# Edits to an antibody Fv against a putative prophage transcriptional regulator

The target was a putative prophage transcriptional regulator from Pseudomonadota: MQKSTGMRLKEERERLKLSQEAFGNIGGVKKLAQHKYEKDERAPDSNYLAALSLAGVDILYVLTGRRSPPPGEVFAESEEEKKLLENYRAIDSAARLNIQAVGDAFAKSQSALKVCKKIG

Starting Fv (numbered sequentially along each chain; H: marks heavy, L: light, and target residues are unprefixed): VH: QVQLVQSGAEVKKPGASVKVSCKASGYNFTAGMINWMRQAPGQGLEWMGWILPVSGDTTYADKFQGRVTFTLDTSISTAYMELSRLRSDDTAVYYCARRPMTRNTSLAYWGQGTLVTVSS VL: DVVMTQSPLSLPVTLGQPASISCRSSQSLLDSFGNIDLHWYLQKPGQSPQLLIYLASNRASGVPDRFSGSGSGTDFTLKISRVEAEDVGVYYCMQDVQDPLTFGQGTKLEIK

Computed backbone of the complex, before any changes:
Amino acid sequence: MQKSTGMRLKEERERLKLSQEAFGNIGGVKKLAQHKYEKDERAPDSNYLAALSLAGVDILYVLTGRRSPPPGEVFAESEEEKKLLENYRAIDSAARLNIQAVGDAFAKSQSALKVCKKIG
Amino acid sequence: QVQLVQSGAEVKKPGASVKVSCKASGYNFTAGMINWMRQAPGQGLEWMGWILPVSGDTTYADKFQGRVTFTLDTSISTAYMELSRLRSDDTAVYYCARRPMTRNTSLAYWGQGTLVTVSS
Amino acid sequence: DVVMTQSPLSLPVTLGQPASISCRSSQSLLDSFGNIDLHWYLQKPGQSPQLLIYLASNRASGVPDRFSGSGSGTDFTLKISRVEAEDVGVYYCMQDVQDPLTFGQGTKLEIK
């Protein structure tokens, strides 16, 4: 019923449109070893999984069944944004609601509204 | 932001070779595939193959097998396409494009194109 | 090889009117995830192709909502609800369900 690690590994290979040989090469293994991983006949090691992760394979999905967040999800992209998020997490619920309201108003209007001093 | 910058236009004689570069920035060069396409003047798009930067694995379209070679210089995040034994019907704009690995958005990022003119 | 056939090849349209472009594949584009590996590109004059629609119906980032894609099996459609001057160019469908990747012949959209 639930997909195995090997089945999810095969899914990631097919999502990338790669043969077992080409995919195995990413992880430093031959086609036969790759085939066995996909059939759950042999467990891959951490070096193999790390190499796949660096190449863009969703190793979180392979190991857990949960997909990584899709590209374009909102993330802190700069030190300024990271600092804003850290400050936001450090304040209470009432202050968070105030920050949310200011952010919403600024985002909607695009007018020359002044940036809230609390964010600064 | 993802950017692919290609080398400048080239003029070649029949029988010569051309090597087009594609320099990547704004992402981990080993994550993803680099595809190569070409477009003859007034014509549609034609796929030439891909290279996987993490492993160096390549696939070439049958039409170009034996004449095209894809190579890499990972130290400068650059992919190369070399086409040999040029003919006048190889006159085209050549494109590199990246296929992201995190979602199946296909060829989302394209270089600006490199015009190769083959004339006697 | 998967053959991709577009119609029409030339599409003159009055500004503000809808436009529709058809793409047919010689075989199913359904992948092992249940997604349709059919994508639409616009090549504006003098530019490289840009992704409009991926997996048959998903708009790429920054693409206006007047563009929509639909279809199933081997028949696919790109629609523009109200054509604007900036929509001029050549539209391509492309499949990546298998190598070689193949494109339709292109549909040249122009304002009449």

All structures and binding outcomes here were predicted by computation, and none was measured.

1. The binder bearing H:T30L, H:D57S and L:S32T was predicted to bind worse than the parent sequence, here the starting Fv. H:D57 had hydrogen-bonded to N25, and L:S32 to E14. The variant could not be placed reliably on the target, so the cause remained unclear.

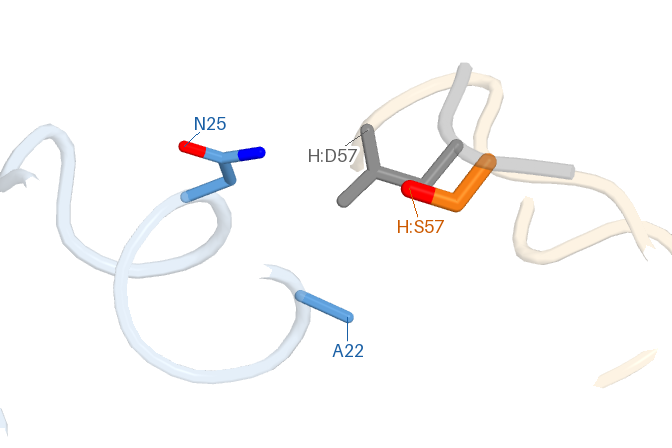
H:D57S beside A22 and N25, with the old side chain gray, the new one orange and target residues blue. Each close-up shows one of several predicted models, with close polar atoms joined by dashes; only those that persist from model to model count as bonds in the text.

2. If tested, H:D57E, L:S32R and L:F33Y together were expected to come out behind the parent sequence. The edits replaced the same hydrogen-bonding residues and added a hydroxyl to the ring lying against E11 and R15. Again, no trustworthy complex emerged to show which mattered.

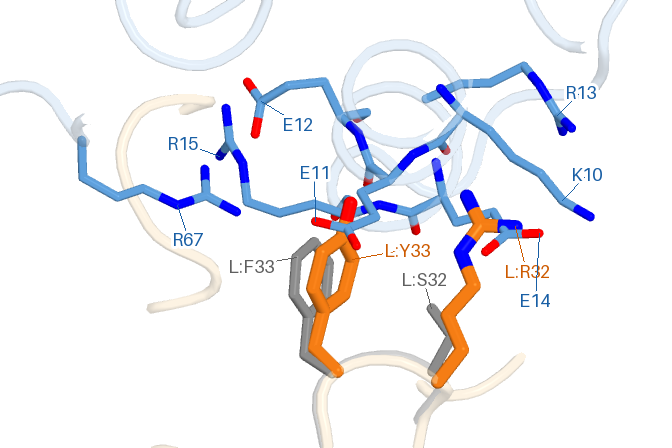
L:F33Y and L:S32R laid onto the earlier pose, with target K10 through R15 and R67.

3. Per the model, L:F33L probably boosted affinity greatly. Leucine kept the ring's contacts with E11 and R15 and also reached E14. The smaller, branched side chain may have fitted better among the aliphatic stems of these charged helix residues. The edit was carried forward.

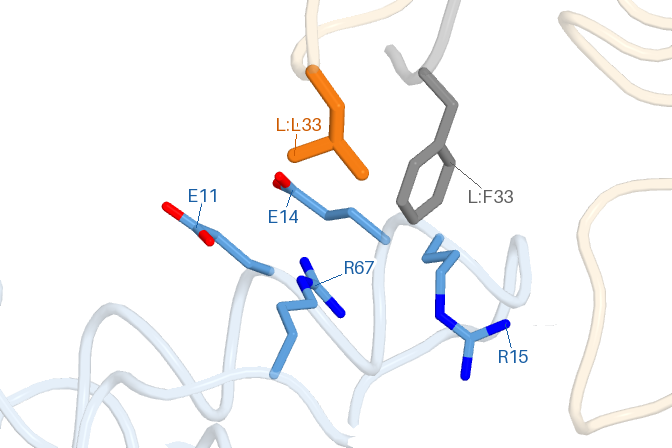
L:F33L with target E11, E14, R15 and R67.

4. Applied to the parent sequence, H:S55D, H:M101L and H:N104P disfavored predicted binding. In a shifted pose, H:L101 kept the backbone hydrogen bond to R15 but lost methionine's packing against L16, A55 and G56. H:P104 gave up asparagine's hydrogen bond to R15, H:D55 only grazed N25, and the L:D31 salt bridge to K17 broke. New bonds to the L54 and A55 backbone apparently did not compensate.

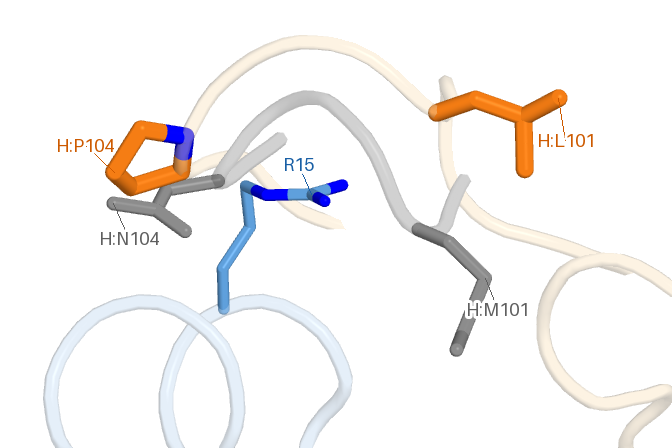
H:M101L and H:N104P near R15, with the old binder laid onto the new pose.

5. The binder bearing H:M33R was predicted to hold the target far worse than the parent sequence. Methionine had rested against L18, whereas arginine turned to K17 and hydrogen-bonded to its backbone. H:W50 also lost L18, and H:M101 lost L16 and A55. In this background, the lost hydrophobic packing probably outweighed the new bond.

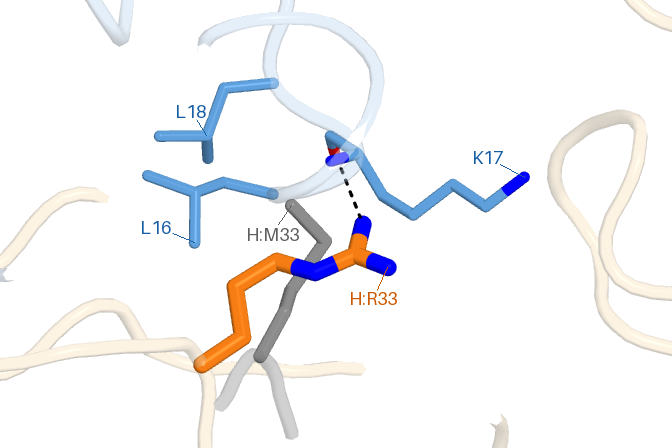
H:M33R with target L16, K17 and L18.

6. H:A31K, H:M33R and H:S106L were expected to come out ahead of the parent sequence, and all were kept. The pose shifted, and this time H:R33 bonded to the backbone of both L16 and K17 while staying against L18. H:K31 settled against A55, which alanine had only brushed; position H:106 made no lasting contact before or after. The accompanying edits seemed to let arginine fit differently, though their shares could not be separated.

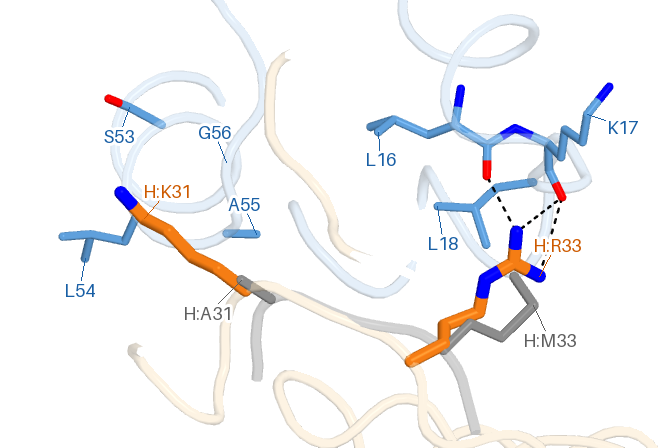
H:A31K and H:M33R with target L16 through L18 and S53 through G56.

7. Per the model, H:T30L, H:R33W and H:D57K probably lowered affinity. Tryptophan lay against L16 and A55 without arginine's backbone bonds, and H:K57 touched N25 and I26 without aspartate's hydrogen bond. The binder moved, taking H:K31 and H:V54 off A55. Added packing seemed a poor exchange for those polar anchors.

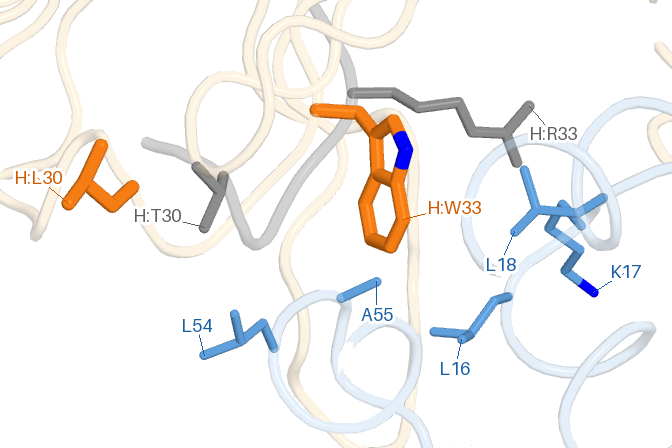
H:R33W and H:T30L with target L16, K17, L18, L54 and A55.

8. Applied together, H:T30D, H:N104P and L:S32T favored predicted binding and entered the parent sequence. Local contacts explained little: H:D30 skimmed A55, H:P104 stayed unengaged like the asparagine before it, and L:T32 preserved the hydrogen bond to E14. The gain may have been indirect, since H:R103 formed a salt bridge with E12 and H:M101 recovered its backbone bond to R15 and its contact with G56.

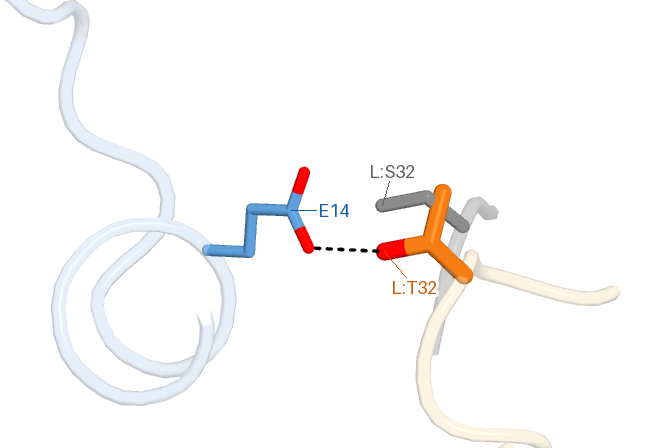
L:S32T beside target E14.

9. The binder bearing H:D57Y was predicted to bind far worse than the parent sequence. Tyrosine spread across E21, A22 and N25, hydrogen-bonding to E21 instead of N25. Accommodating the ring probably displaced the binder: H:K31 left A55 and G56, and H:M101 lost its bond to R15.

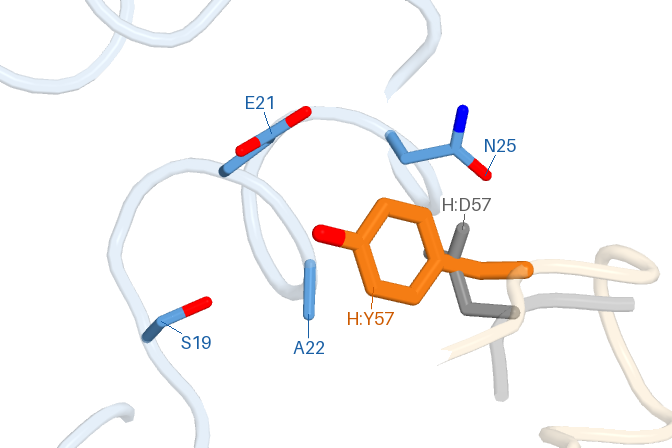
H:D57Y with target S19, E21, A22 and N25.

10. If tested, H:K31I, L:L33H and L:S61T were expected to trail the parent sequence. H:I31 retained A55 and G56, L:T61 had no stable contact, and L:H33 actually added contact with E14 and a bond to the E11 backbone. The contacts did not explain the decline.

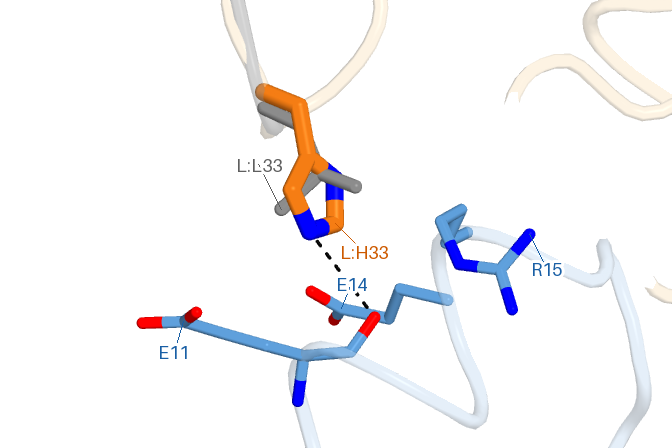
L:L33H with target E11, E14 and R15.

11. Per the model, H:M101W probably lowered affinity sharply. Tryptophan kept L16 and A55 and reached L18 and I26, but lost G56 and the backbone bond to R15. The pose shifted and H:R33 came off L18, suggesting that the indole was too bulky despite its hydrophobic surroundings.

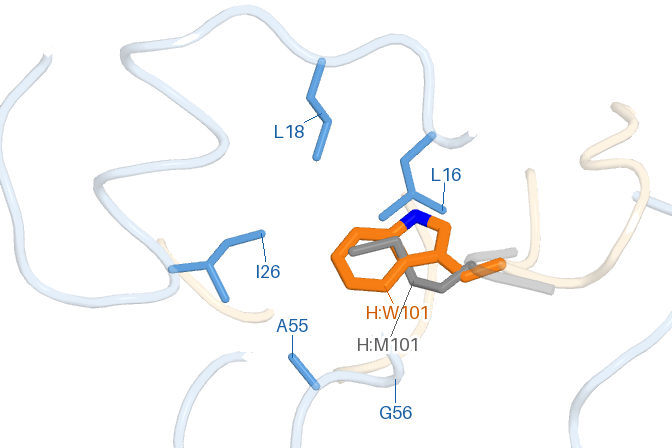
H:M101W with target L16, L18, I26, A55 and G56.

12. Applied to the parent sequence, H:T102S, H:R103K and L:A60S strongly disfavored predicted binding. H:R103 had formed salt bridges with E12 and D58 while lying against R15 and R67, despite their like charge; lysine held none of these in the shifted pose. H:S102 kept its backbone bond to R15 and L:S60 remained unengaged, making loss of the guanidinium the likeliest cause.

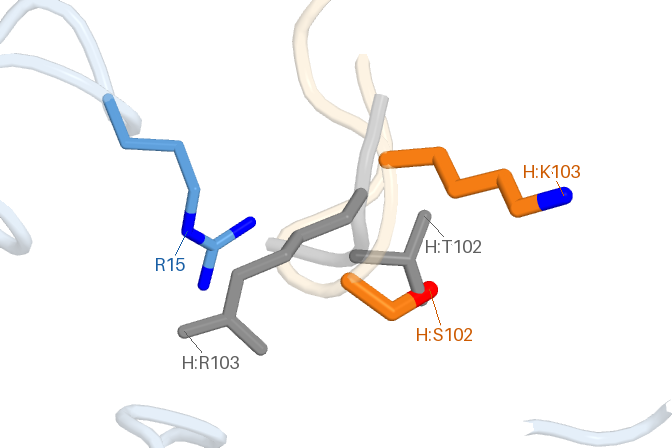
H:R103K and H:T102S near R15, with the old binder laid onto the new pose.

13. The binder bearing L:R59W was predicted to bind about as well as the parent sequence. Arginine had only grazed E79, K82 and E86, and tryptophan found no lasting partner, so the position appeared peripheral. The edit was not kept.

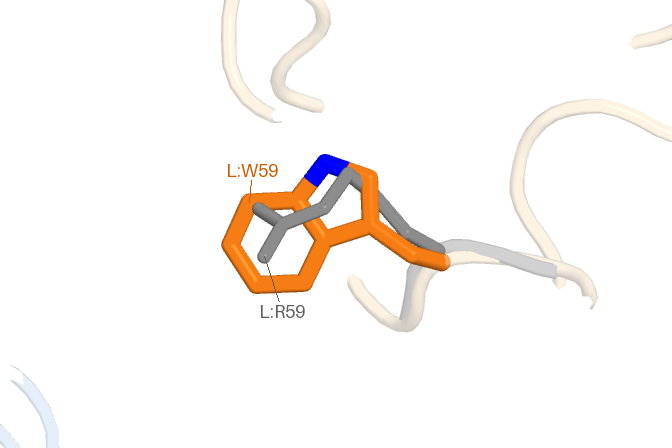
L:R59W with the old binder laid onto the new pose and no target residue close enough to draw.

14. H:R33Y, H:V54F and L:R59W were expected to come out far behind the parent sequence. No dependable binding geometry emerged. Tyrosine may have forfeited arginine's bonds to the L16 and K17 backbone, or phenylalanine may have crowded valine's place against I26 and A55.

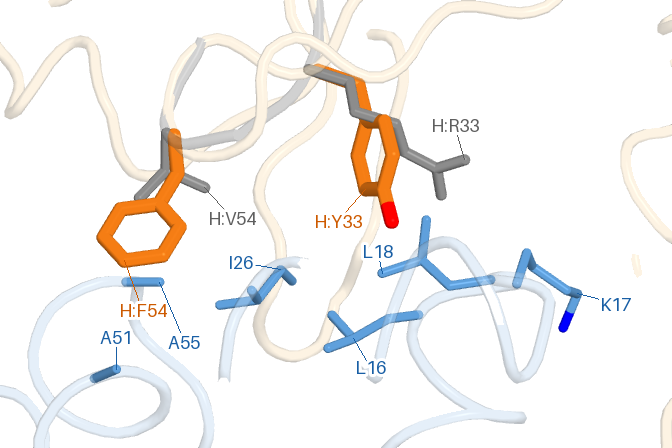
H:R33Y and H:V54F laid onto the earlier pose, with target L16, K17, L18, I26, A51 and A55.

15. Per the model, H:K31F, H:R103Q and L:L33E probably cut affinity greatly. The variant's placement was too uncertain to read contacts from. Plausibly, glutamine lacked the charge to hold E12 and D58, while L:E33 brought an acid close to E11 and E14.

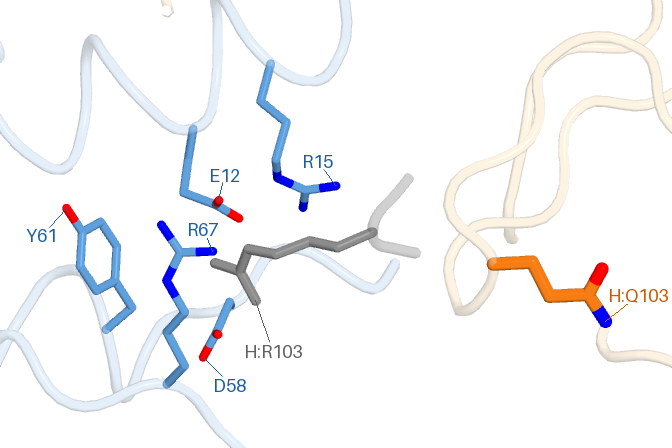
H:R103Q laid onto the earlier pose, with target E12, R15, D58, Y61 and R67.

Variant 8 was the best overall, with a confidently modelled interface and far better predicted binding than the start. It carried H:T30D, H:A31K, H:M33R, H:N104P, H:S106L, L:S32T and L:F33L.

Final sequence: VH: QVQLVQSGAEVKKPGASVKVSCKASGYNFDKGRINWMRQAPGQGLEWMGWILPVSGDTTYADKFQGRVTFTLDTSISTAYMELSRLRSDDTAVYYCARRPMTRPTLLAYWGQGTLVTVSS VL: DVVMTQSPLSLPVTLGQPASISCRSSQSLLDTLGNIDLHWYLQKPGQSPQLLIYLASNRASGVPDRFSGSGSGTDFTLKISRVEAEDVGVYYCMQDVQDPLTFGQGTKLEIK

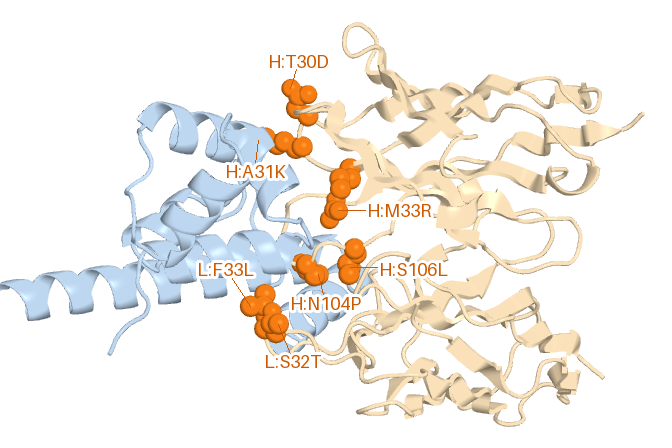
The final complex, with the target pale blue, the binder pale orange and side chains differing from the start as orange spheres.

The predictions favored covering the target's L16, L18, I26 and A55 with hydrophobic side chains (H:W50, H:L52, H:V54 and a flexible H:M101) and placing leucine at L:33 against E11 and R15. Around these they favored polar anchors: arginine at H:103 for E12 and D58, aspartate at H:57 for N25, a small hydroxyl at L:32 for E14, and the unedited L:D31 and L:D37 for K17. Arginine at H:33 suited the L16 and K17 backbone alongside H:K31 and H:L106, but was strongly disfavored alone. The clearest things to avoid were large aromatics at H:57 and H:101, which made new contacts yet shifted the pose and weakened predicted binding, and probably any replacement of H:R103, even by lysine.